The binder covers a patch of an AAA family ATPase from Chloroflexota where a short strand lies beside several loops and the edges of nearby helices. The surface mixes basic side chains with hydrophobic ones and exposed backbone.

Target sequence: MTKFASEVKRAYLLTGRPGSGKTTLLREVISRTGLKAGGFYTEEIRVQGIRQGFKIITLDGNSAILAHVDLRSSYRVSKYGVDLSELEQVAIPAIRQAIRWCDLIVIDEIGKMELILLSFRKVVEEAIESGKPVLGTIMLKPHPWADELKRHPAVRVILVNRDNHVQVAHQVSEWLKSWNG

The starting design is a helical minibinder of 68 residues: SLIEELIKLGNENGVDTFDVNRVYESVLGKENEEALKEFIELIERAKSEGMSEDEIEREIEKLIKKFQ

All structures and binding effects described here come from computation, and none has been measured in a laboratory. Each mutant is built on the best design so far and compared with it.

The D19→N variant is predicted to bind the target more tightly than the starting design. Position 19, in the binder's second helix, has no lasting contact with the target as either residue, so the contacts do not explain the gain. N19 is carried forward.

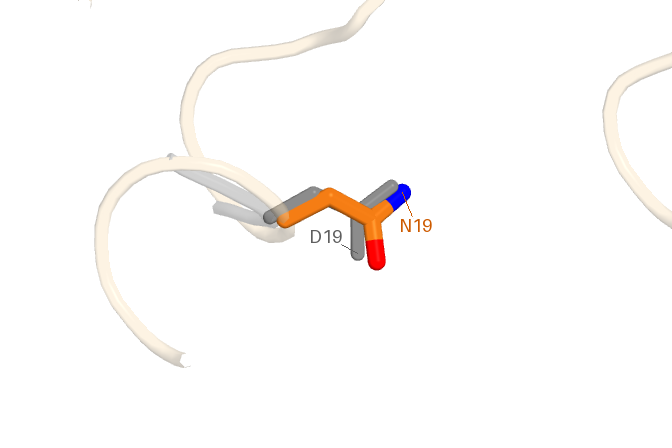
D19→N, with no target residue near enough to draw; close-ups show the old side chain in gray, the new one in orange and target residues in blue. These views use one predicted model apiece and draw its polar contacts as dashes; the text counts only contacts that most of the models share.

In mutant E25→K, predicted binding is greatly diminished. E25, also in the second helix, forms a salt bridge with the target's R121, and with lysine the model cannot place the binder reliably. A positive charge facing arginine probably turns attraction into repulsion, and E25 stays.

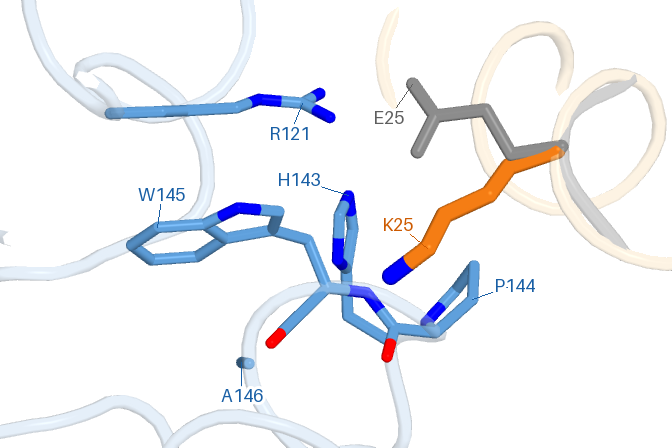
E25→K laid onto the earlier design's pose, near target R121, H143 and P144.

With F18→M, the modelled binder appears to hold the target far less tightly. F18 projects from the second helix against target K112, M139, K141 and H143, while the mutant has no dependable pose. Methionine is hydrophobic too, but its flexible chain may be a poor substitute for a flat ring.

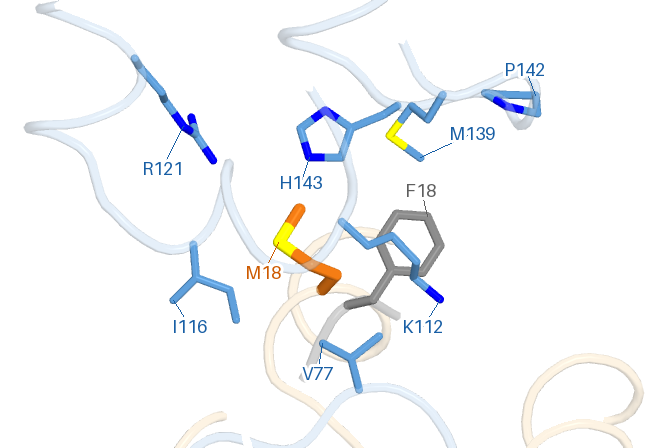
F18→M among target residues including K112, M139 and H143.

The predicted consequence of D16→E for complex formation is a large loss. D16, in the loop before the binder's second helix, rests against target V77 and hydrogen-bonds to the backbone of S78. Glutamate keeps the charge, yet the binder's placement becomes uncertain, suggesting that the extra methylene overshoots a close fit.

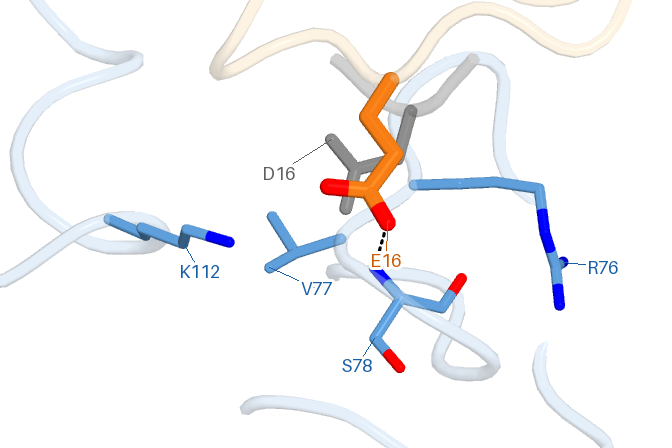
D16→E beside target R76, V77, S78 and K112.

For the E53→K variant, computed affinity declines sharply. E53, in the binder's fourth helix, hydrogen-bonds to target S78, and no convincing complex emerges with lysine. The mutation removes a hydrogen-bond acceptor and brings positive charge near the target's K79, and either could be costly.

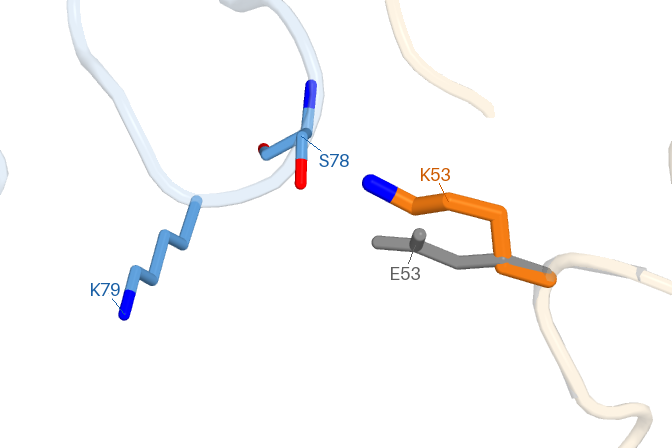
E53→K laid onto the earlier design's pose, beside target S78 and K79.

The D16→Q/E53→R variant is expected to bind much less tightly than the best design so far. Both binder residues that hydrogen-bond to target S78 are replaced, and the pose is left in doubt. The blame cannot be divided, though the result echoes the earlier lengthening at 16 and charge reversal at 53.

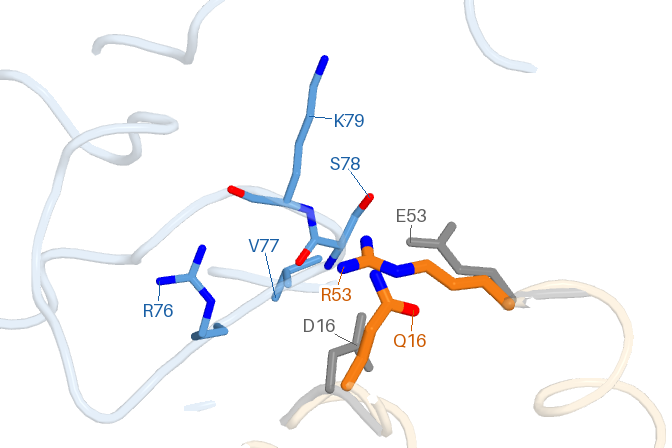
D16→Q/E53→R laid onto the earlier design's pose, near target R76, V77, S78 and K79.

In mutant F18→Y/E25→R, modelled binding is severely weakened. One mutation adds a hydroxyl to the ring lying against target K112 and M139, and the other puts arginine opposite target R121. No reliable pose results. The charge reversal resembles E25→K and could be enough by itself, so this pair says little about tyrosine.

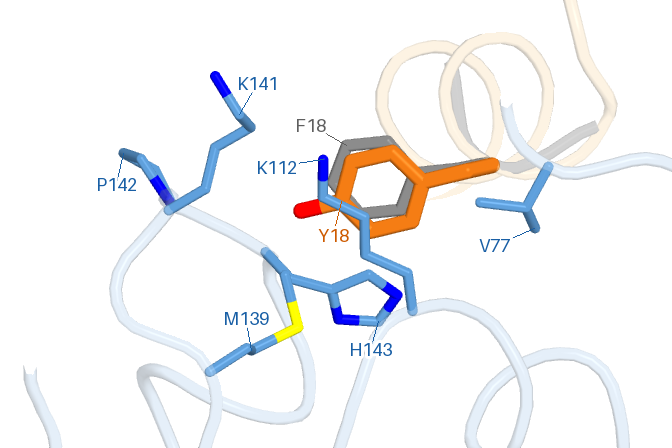
The F18→Y mutation of this pair, laid onto the earlier design's pose near target K112, M139, P142 and H143.

With F18→K, the binder appears in the prediction to bind far more weakly. The ring that meets target K112, M139, K141 and H143 is gone, and the binder finds no well-defined position. Lysine probably offers too little packing surface while setting its charge between two target lysines.

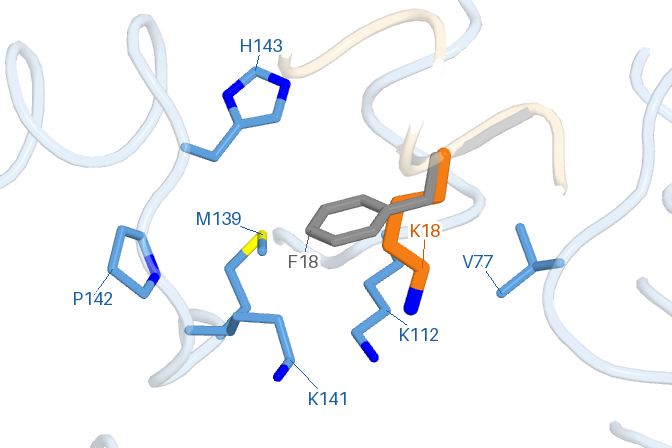
F18→K laid onto the earlier design's pose, near target K112, M139, K141 and H143.

The computed effect of F18→W on complex formation is a loss. Tryptophan still lies against target K112 and M139 but gives up the contacts with K141 and H143. An aromatic side chain seems to preserve the pose, although the double ring may be too bulky to sit as well. F18 is retained.

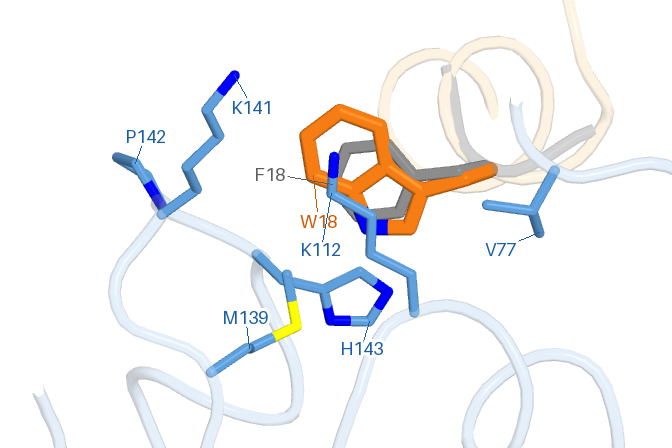
F18→W among target K112, M139, K141 and H143.

For the E57→Q variant, predicted affinity falls steeply. E57, in the binder's fourth helix, forms a salt bridge with target K141, and with glutamine the docking becomes unreliable. Since the two side chains are almost the same size, the negative charge is probably what matters.

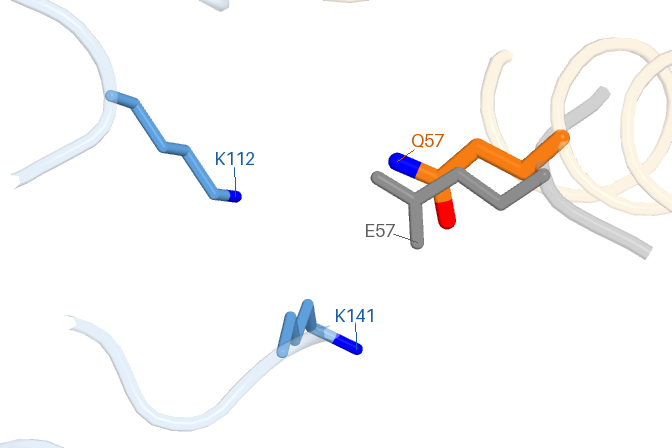
E57→Q near target K112 and K141.

The I3→Q/R22→Y variant is predicted to bind more tightly than the best design so far. Position 3, in the binder's first helix, makes no steady contact before or after. In the second helix, R22 only grazes target P142, H143 and P144, whereas Y22 settles against all of them. Aromatic rings stack well on proline, which makes tyrosine the likelier contributor, but neither mutation is tested alone. Both are carried forward with N19.

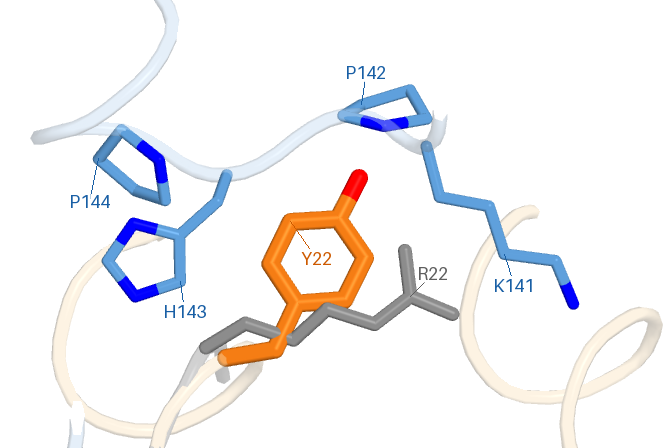
R22→Y, from the I3→Q/R22→Y pair, beside target K141, P142, H143 and P144.

In mutant F18→Y, predicted binding is enhanced. Tyrosine keeps the packing against target K112 and M139 and adds a hydrogen bond to the backbone of P142, which seems to outweigh the loss of contact with target H143 by both binder positions 18 and 22. The earlier F18→Y/E25→R loss now points toward the arginine, though that mutant also lacked Q3 and Y22. Y18 joins the best design so far.

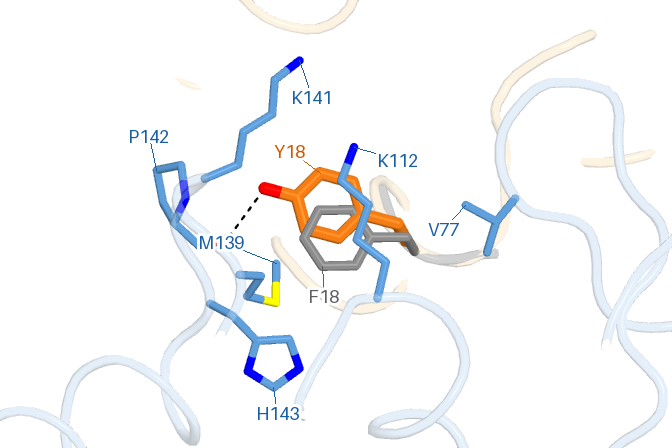
F18→Y among target K112, M139, P142 and H143.

With E61→A, the modelled binder appears to bind about as tightly as before. E61, in the fourth helix, merely brushes target P142, and alanine makes no lasting contact. This side chain seems to contribute little, and the mutation is not kept.

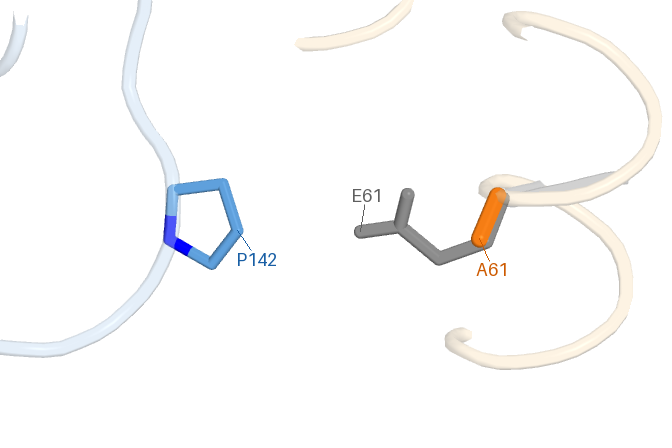
E61→A near target P142.

For complex formation, E25→D brings a predicted loss. Binder E25 here both pairs with target R121 and leans on P144, while aspartate scarcely reaches either. The charge is unchanged, so the position evidently needs glutamate's length as well.

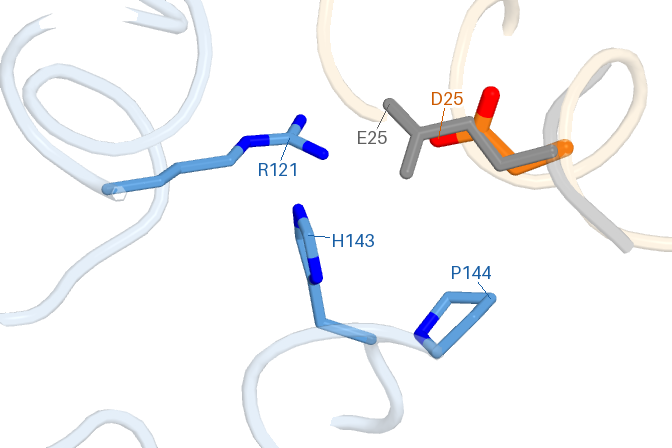
E25→D near target R121, H143 and P144.

For the Y22→S variant, computed affinity drops a long way. The binder's Y22 lies against target P142 and P144, and serine makes only glancing contact with them. This supports the idea that a broad side chain covering the prolines is an important part of the interface.

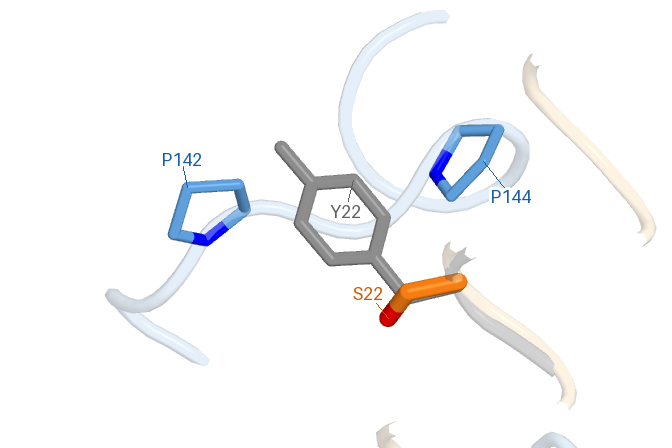
Y22→S beside target P142 and P144.

The D16→E variant, now made with Q3, Y18 and Y22 present, is predicted to bind far less tightly than the best design so far. Aspartate still touches target V77 and bonds to the S78 backbone, and glutamate again leaves the pose unresolved. The gains elsewhere do not seem to make room for a longer side chain here.

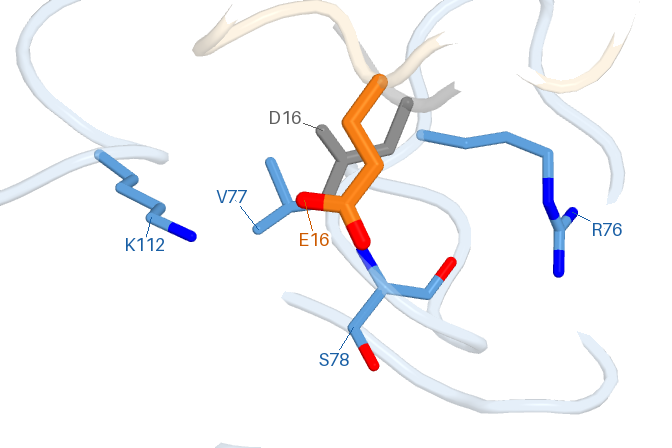
D16→E in the later design, beside target R76, V77, S78 and K112.

The best design overall carries I3→Q/F18→Y/D19→N/R22→Y. It is predicted to bind far better than the starting design, and its interface is modelled with confidence.

Final sequence: SLQEELIKLGNENGVDTYNVNYVYESVLGKENEEALKEFIELIERAKSEGMSEDEIEREIEKLIKKFQ

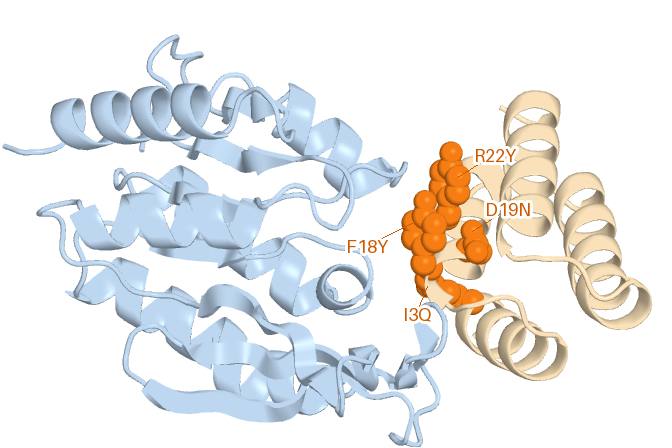
The whole final complex, with the target in pale blue, the binder in pale orange and the side chains that differ from the start as orange spheres.

Against this target, the predictions favor a binder that holds the strand from Y75 to V77, covers the nearby hydrophobic surface with rings and meets the basic residues with acids. Along the strand, binder T17 hydrogen-bonds to the R76 backbone and packs against Y75 and I116. Binder N11 bonds to the S74 backbone and touches R76, and binder I7 rests on Y75. These three positions are never varied, so their preferences are unknown. Beside them, position 16 does best with a short aspartate reaching the target's S78 backbone.

Position 18 favors a single aromatic ring against target K112 and M139, preferably tyrosine with its hydrogen bond to the P142 backbone. Position 22 favors a broad side chain, here tyrosine, over target P142 and P144. Glutamates at 25 and 57 supply the salt bridges to target R121 and K141.

The predictions argue against positive charge at binder positions 18, 25 and 53, although E53's bond to target S78 is not among the final contacts. They also disfavor lengthening 16, shortening 22 or 25, neutralizing 57, and placing methionine or tryptophan at 18.